Student: How does a small protein grip a site where exposed aromatic rings lie among positively charged side chains? The target is a thioredoxin-dependent peroxiredoxin from Bacteroidota: MNDTFRAAAFGLLLLGPVAAQAQTAPAALSATAMKVGERAPAFKGKDANGQEVELSKLLKKGPVVLYFYRGQWCPYCNKQLSQLQDSLQLLTARGAQVVVVSPETQQNIDKTVAKTKASFPIIHDQSFAIMKAYGTAFTVDEATARKYQGFGLDLKQANGAQANVLPVPATYVIGQDGRIRFAYFNSDYRQRVTVKQVLQAL

The starting binder, in which the mutations are made, has 85 residues: NKEKERLKAILDFQESILERLKKETKHPEMKKLIEKLLKKLEEVRKDPSLLEEFNKEFLELVSDYYYYNDEPVDFDADYDKFFNQ

Here is the predicted structure of the unmutated complex.
């Protein structure tokens, strides 16, 4: 038995999996809020219908309200997005273009839509690029990730990703000049911006 | 047998969450769903191969609980309270 696994060690010299195992772990991410007055990073992605959502095109229509949320498994996120949907006409009546970004897969975004009745575009930030650019991305520590896996929440699977990354559920208002006009950022994931605060920033 | 003890501890935690939600919910439909899931939990204790399917249902129920205007489950705080009393 073990002698055939010296041939597996011989196959180890030939294995792409050994080279893949030599991949460095992704660098840990630490979230840092963007500040009012900073230029909003460009982004584009696809909504649930495959339609392109691009910041520069949205800004031609009006100010952009940009939300980040963690996933369909998060009750605080579901409440926040339901409240956003209930008040969406107040935002759009002021010309706001609402966009929401999540690390979760499209399949899980569909569950969020079902729970919240969201009619606003939600982007699957597959590479975490939007979350990183807006300073919301952070690495979930290993102990917390194992805790979540114990009762069925596998963040890598939920996000279709290689790393356990979540956003701080921040909210930004971006003016038509492409600059941050308002930033709500709280590392306590239970705290969320209110629609009233967003309306006041428009 | 640490793996069996870990499974029991997680199931005990999940049971404590479900019993609390059953007591707190104002919605008969949610109470019925919780009772059904508690019965499934007992089947997982007998047959751990059912754990993955149970965990999917558990997570879905807990994530949906807020629709009924009840106190949301806070995974980190509730977990720590149960295990670190």
């Amino acid at each position: 038995m073990n002698d055939t696994f010296r041939a597996a060690a011989f196959g180890l010299l030939l294995l792409g999996p050994v080279a893949a195992q030599a991949q460095t772990a992704p660098a840990a991410l630490s979230a840092t809020a963007m500040k009012v007055g900073e230029r909003a990073p460009a982004f584009k992605g696809k909504d649930a219908n495959g339609q392109e959502v691009e910041l520069s095109k949205l800004l031609k229509k009006g100010p952009v309200v940009l939300y980040f949320y963690r996933g369909q498994w998060c009750p605080y996120c579901n409440k926040q997005l339901s409240q956003l949907q209930d008040s969406l006409q107040l935002l759009t009546a002021r010309g706001a273009q609402v966009v929401v970004v999540s690390p979760e897969t499209q399949q899980n975004i569909d569950k969020t839509v079902a729970k919240t009745k969201a009619s606003f575009p939600i982007i699957h930030d597959q590479s975490f690029a939007i979350m990183k650019a807006y300073g919301t991305a952070f690495t979930v520590d290993e102990a917390t990730a194992r805790k979540y896996q114990g009762f069925g929440l596998d963040l890598k699977q939920a996000n279709g990703a290689q790393a356990n990354v979540l956003p701080v559920p921040a909210t930004y208002v971006i003016g038509q000049d492409g600059r941050i006009r308002f930033a709500y950022f709280n590392s306590d994931y239970r705290q969320r911006v209110t629609v009233k605060q967003v309306l006041q920033a428009l | 047998n640490k793996e069996k003890e870990r499974l029991k501890a997680i199931l005990d935690f999940q049971e404590s969450i479900l019993e609390r939600l059953k007591k707190e919910t104002k919605h008969p439909e949610m109470k019925k769903l919780i009772e059904k899931l508690l019965k499934k939990l007992e089947e997982v204790r007998k047959d751990p191969s059912l754990l993955e399917e149970f965990n999917k249902e558990f997570l879905e129920l807990v994530s949906d609980y807020y629709y009924y205007n009840d106190e949301p489950v806070d995974f980190d705080a509730d977990y720590d309270k149960f295990f670190n009393q």

Tutor: It has to cover greasy surface without stranding charges away from water. The structures and binding effects here are computed, not measured, and may be mistaken.

Student: Binder Y66, in helix 3, lies against target K79 and hydrogen-bonds to it. Is the Y66→E mutant a stronger or weaker binder than the start?

Tutor: Far weaker, by prediction, with no reliable binding mode. A nearby lysine apparently does not guarantee a useful salt bridge.

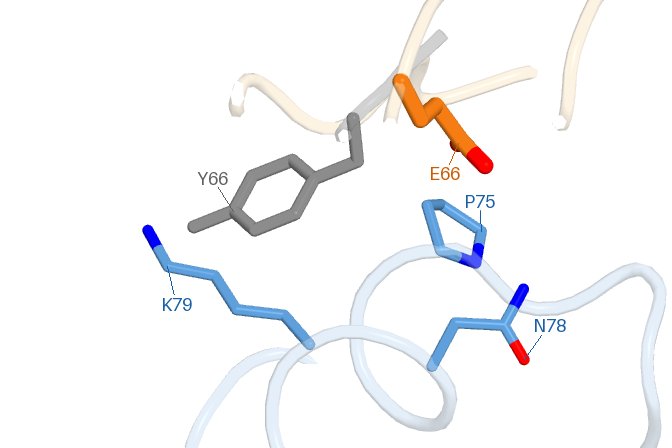
Y66→E, with the old side chain gray, the new one orange, and target P75, N78 and K79 blue. In every panel, a dashed line is a polar contact in that particular model; a bond that most other predictions lack is treated as absent in the text.

Student: Binder loop residue D74 hydrogen-bonds to target Y189 and pairs with target R190. What would you expect from D74→Q?

Tutor: Expect weaker binding, likely. Glutamine finds no lasting partner, the binder shifts, and its D76 loses a salt bridge to target K147. The charge probably anchors the loop.

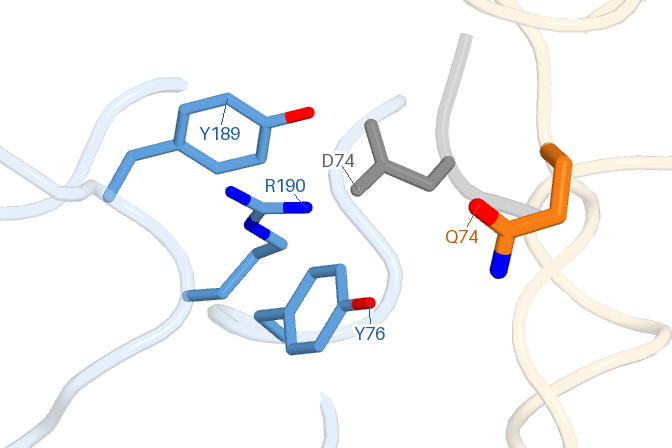
D74→Q beside target Y76, Y189 and R190.

Student: Back at the tyrosine touching target K79, does Y66→Q improve complementarity?

Tutor: No, predicted binding is about unchanged, so the start remains the running best. Glutamine rests on target P75 and N78, suggesting that glutamate's trouble is its charge more than the missing ring.

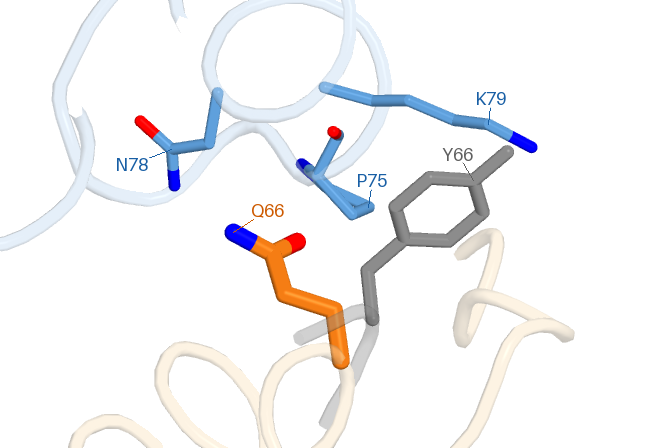
Y66→Q beside target P75, N78 and K79.

Student: Binder L59 contacts target W73 and L153, binder F75 contacts target W73 and F151, and binder Y67 grazes target S82 and K115. Does L59→F/Y66→Q/Y67→D/F75→Q make the binder less effective?

Tutor: Yes, far less in the model, which cannot place it confidently. Losing the ring at 75 may contribute, but the mutations cannot be separated.

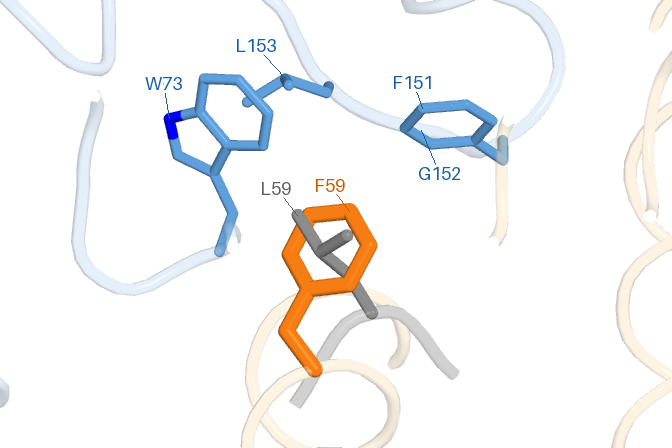
L59→F beside target W73, F151, G152 and L153.

Student: In the binder's loop, P72 rests on target P75 and Y76, and V73 brushes that same proline. Does L59→W/P72→I/V73→E/D74→E weaken the interaction?

Tutor: Yes, greatly, the prediction says, and no convincing complex emerges. Remodelling three consecutive loop residues may disturb the anchor.

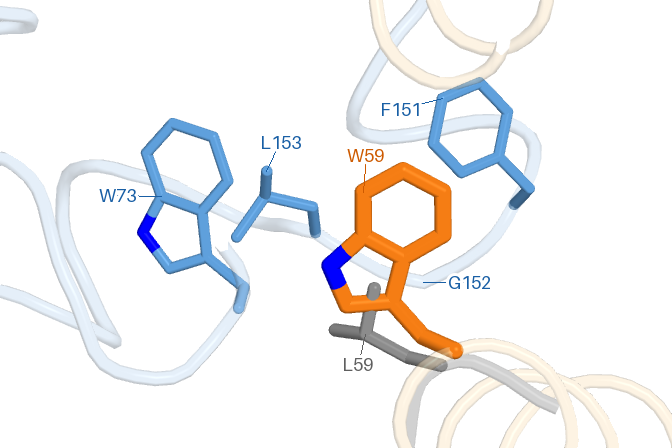
L59→W, overlaid on the earlier pose, beside target W73, F151 and L153.

Student: Binder Q14, in helix 1, leans on target F151. Is Q14→L an upgrade?

Tutor: No, a predicted downgrade. Leucine still meets that ring and the binder's loop gains contacts, so the contacts leave this unexplained.

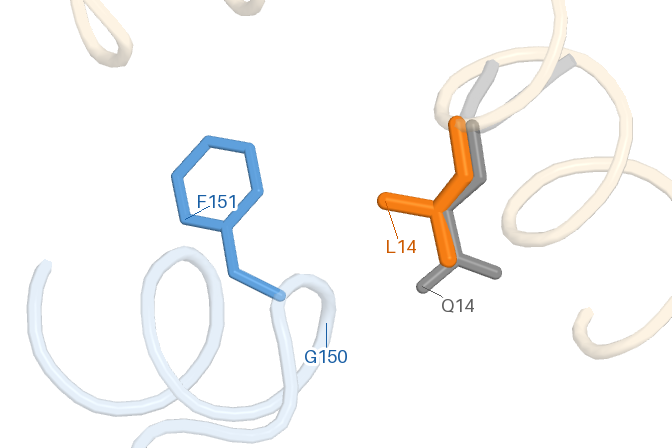
Q14→L beside target G150 and F151.

Student: D74→I replaces the partner of target Y189 and R190. Is that mutant stronger or weaker?

Tutor: Much weaker, as modelled, without a dependable pose. Isoleucine's side chain can supply neither the hydrogen bond nor the salt bridge.

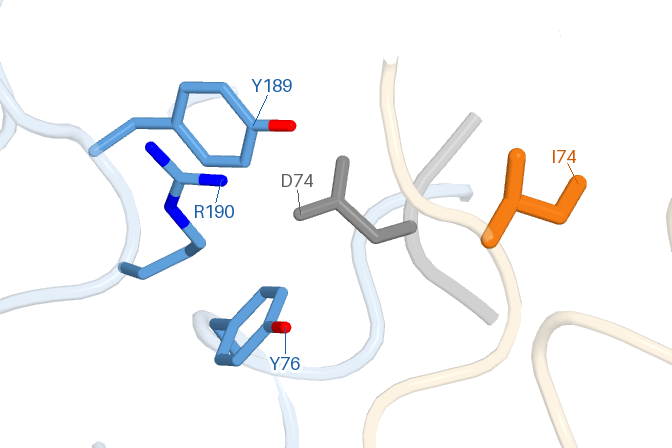
D74→I, overlaid on the earlier pose, beside target Y76, Y189 and R190.

Student: What would you expect from the smaller D74→V there?

Tutor: Expect far weaker binding, again with uncertain placement. Together with glutamine and isoleucine, this points to a need for charge.

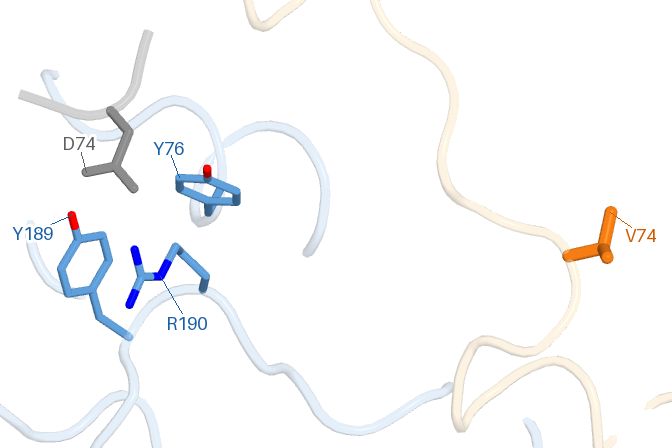
D74→V, overlaid on the earlier pose, beside target Y76, Y189 and R190.

Student: Binder E60, in helix 3, only skims target Q72, K111 and K115. Does E60→L improve the fit?

Tutor: No, computed binding worsens. Leucine holds no steady contact, and binder F58 leaves target F151. The acid may offer longer-range attraction to the lysines.

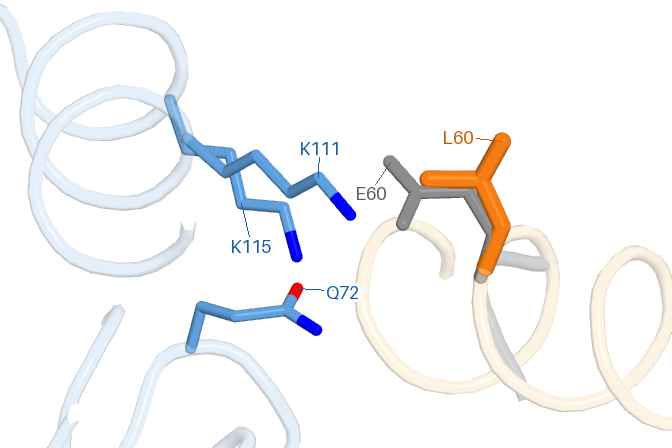
E60→L beside target Q72, K111 and K115.

Student: Binder L59, also in helix 3, sits against target W73 and L153. Does L59→W alone make the binder less effective?

Tutor: No, it is predicted to be far more effective and becomes the running best. Tryptophan keeps both contacts, reaches target F151 and hydrogen-bonds to the backbone of target W73. A broad ring carrying a donor seems to outweigh losses elsewhere, including binder D74's hydrogen bond. Its companions in the earlier mutant evidently mask this benefit.

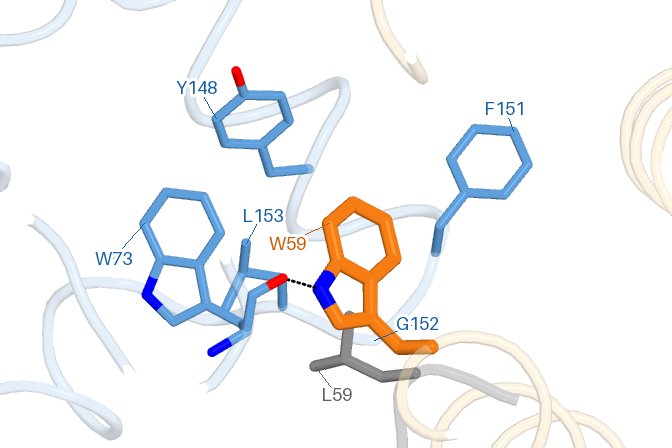
L59→W beside target W73, Y148, F151 and L153.

Student: Binder D64 and Y67 now engage target K115. In helix 4, binder D76 bonds with target K147, Y148 and Y189, while binder Y79 covers target K147 and F151. Does D64→S/Y67→W/D76→P/Y79→T weaken the interaction?

Tutor: Yes, predicted binding falls sharply, leaving no trustworthy pose. Two salt-bridging acids disappear and proline may distort the helix, though no single cause is isolated.

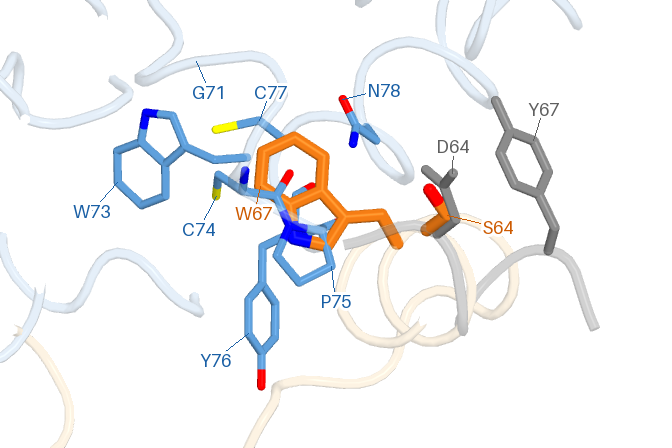
D64→S/Y67→W, overlaid on the earlier pose, near target W73, P75 and N78.

Student: Binder Q14 touches target F151, and binder F75 touches target Y148 and F151. Binder W59 and Y67 bond to the target backbone at W73 and K115, respectively. Is Q14→R/W59→L/Y67→F/F75→Y an upgrade?

Tutor: Yes, a large predicted upgrade, and all four mutations carry forward. Binder R14 bonds to the backbone of target G150, binder F67 lies on target N78 and K115, and the restored leucine meets target W73 and L153. Binder Y75 nestles among target W73, Y148 and F151, taking over the backbone bond to W73. That may make the binder's tryptophan dispensable, but credit belongs to the set.

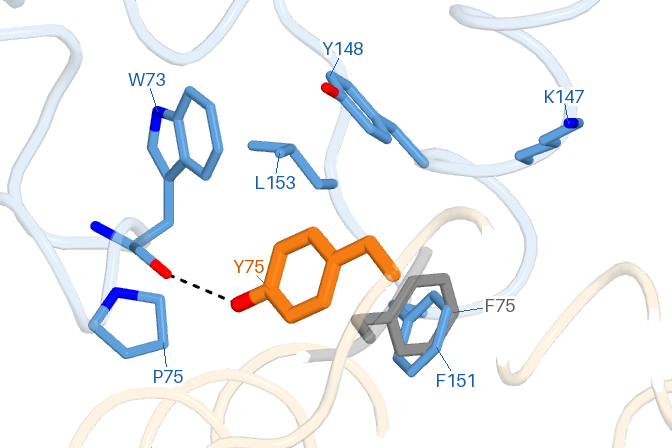
F75→Y beside target W73, Y148 and F151.

Student: Besides that tyrosine, take binder F13 on target G150 and F151, binder D74 paired with target R190, and binder Y79 on target K147. Is F13→G/D74→F/Y75→F/Y79→D stronger or weaker?

Tutor: Far weaker in the prediction, with no settled complex. Removing two contacting rings, the loop's charge and the hydroxyl plausibly strips several supports at once.

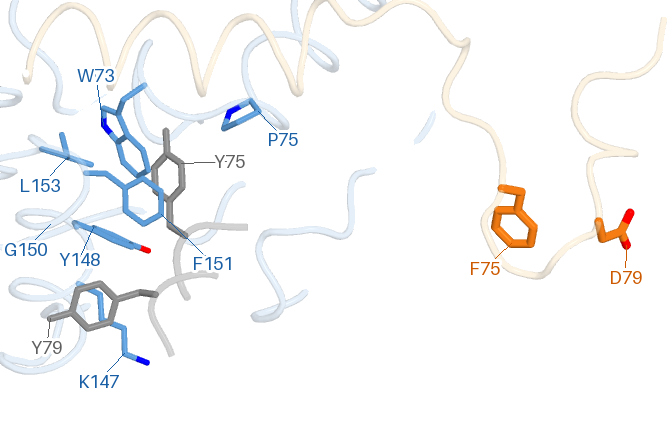
Y75→F/Y79→D, overlaid on the earlier pose, beside target W73, K147 and F151.

Student: Binder D78 hardly reaches target F151. What would you expect from D78→G?

Tutor: Expect much weaker binding, with no assured pose. So faint a contact explains little, but flexible glycine may destabilize helix 4.

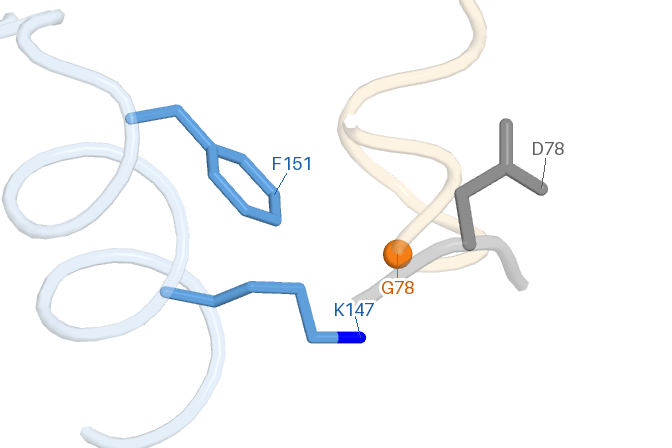
D78→G beside target K147 and F151.

Student: Further along that helix, binder D80 forms a salt bridge with target K147. Does D80→Q improve complementarity?

Tutor: No, modelled binding worsens greatly despite new contacts elsewhere. Glutamine has no stable partner, suggesting that the charge pair matters.

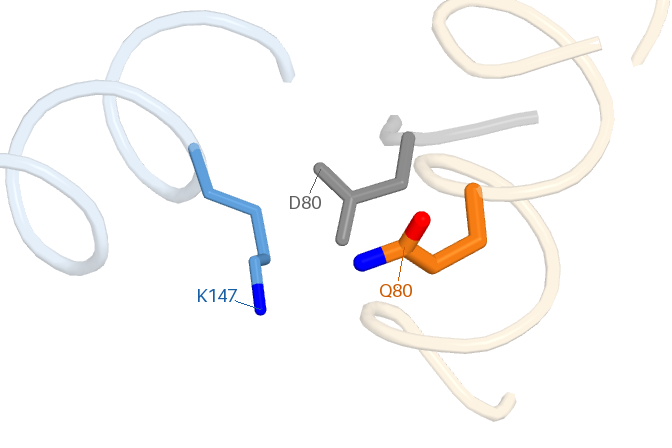
D80→Q beside target K147.

Student: In helix 3, binder V62 grazes target P75 and F151, binder Y66 covers target P75, Y76 and K79, and binder F67 meets target N78 and K115. Binder D76 now bonds with target Y189 and R190. Does V62→Y/Y66→E/F67→L/D76→Q make the binder less effective?

Tutor: Yes, far less, by prediction. The new tyrosine reaches target F151, glutamate keeps only target P75, leucine just brushes target K115, and glutamine meets target K147 and Y148. Binder N55, L59 and S63 also lose contacts, so helix 3 may sit less snugly.

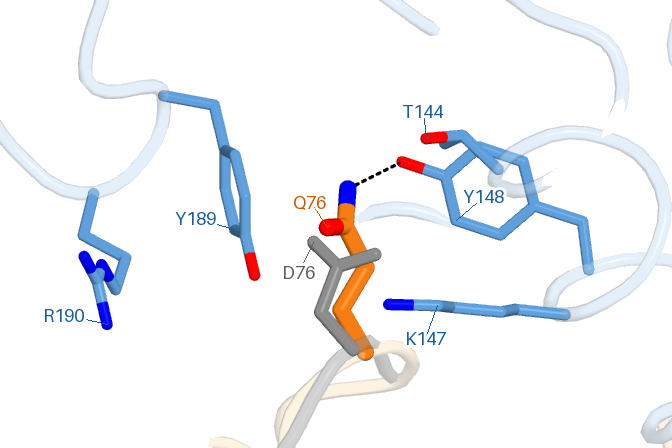
D76→Q beside target K147, Y148, Y189 and R190.

Student: Does D76→E, lengthening that partner of target Y189 and R190, weaken the interaction?

Tutor: No, the predicted interaction tightens, making this the running best. Glutamate lies along target T144, K147, Y148 and Y189, hydrogen-bonding to Y148, while binder D74 regains its bond to target Y189. The extra carbon probably adds reach while preserving charge.

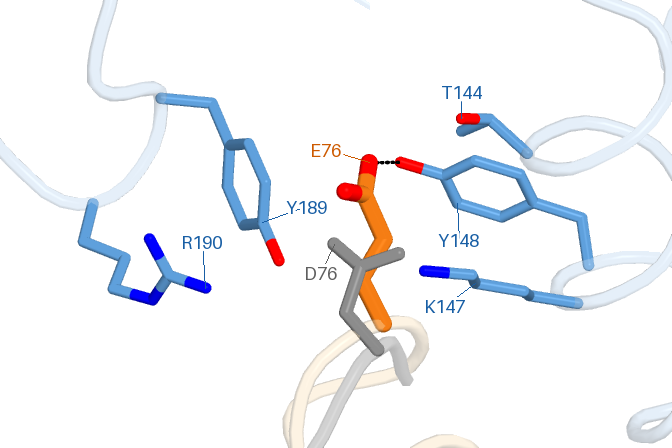
D76→E beside target T144, K147, Y148 and Y189.

Student: Which design is best overall?

Tutor: The one carrying Q14→R/Y67→F/F75→Y/D76→E, predicted to bind far better than the start: NKEKERLKAILDFRESILERLKKETKHPEMKKLIEKLLKKLEEVRKDPSLLEEFNKEFLELVSDYYFYNDEPVDYEADYDKFFNQ

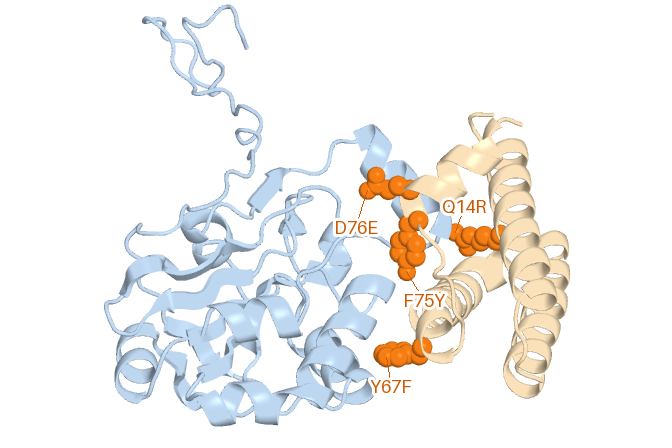
The final complex, with the target pale blue, the binder pale orange, and side chains that differ from the start as orange spheres.

Student: So what does this target want from a binder?

Tutor: The predictions favor surrounding target F151 with hydrophobic side chains, here binder F13, I17, F58 and V62. They also favor an aromatic donor for the backbone of target W73, either tryptophan at binder position 59 or tyrosine at 75, the latter in company with R14, L59 and F67.

Around that core they favor acids: binder D74 for target R190, binder D80 for target K147, and the longer binder E76 by target Y148. Binder S63 and D64 hold target K115, though neither is tested alone. On the binder, they disfavor neutralizing 74 or 80, leucine at 14 or 60, glycine at 78, and glutamate at 66, where tyrosine or glutamine serves.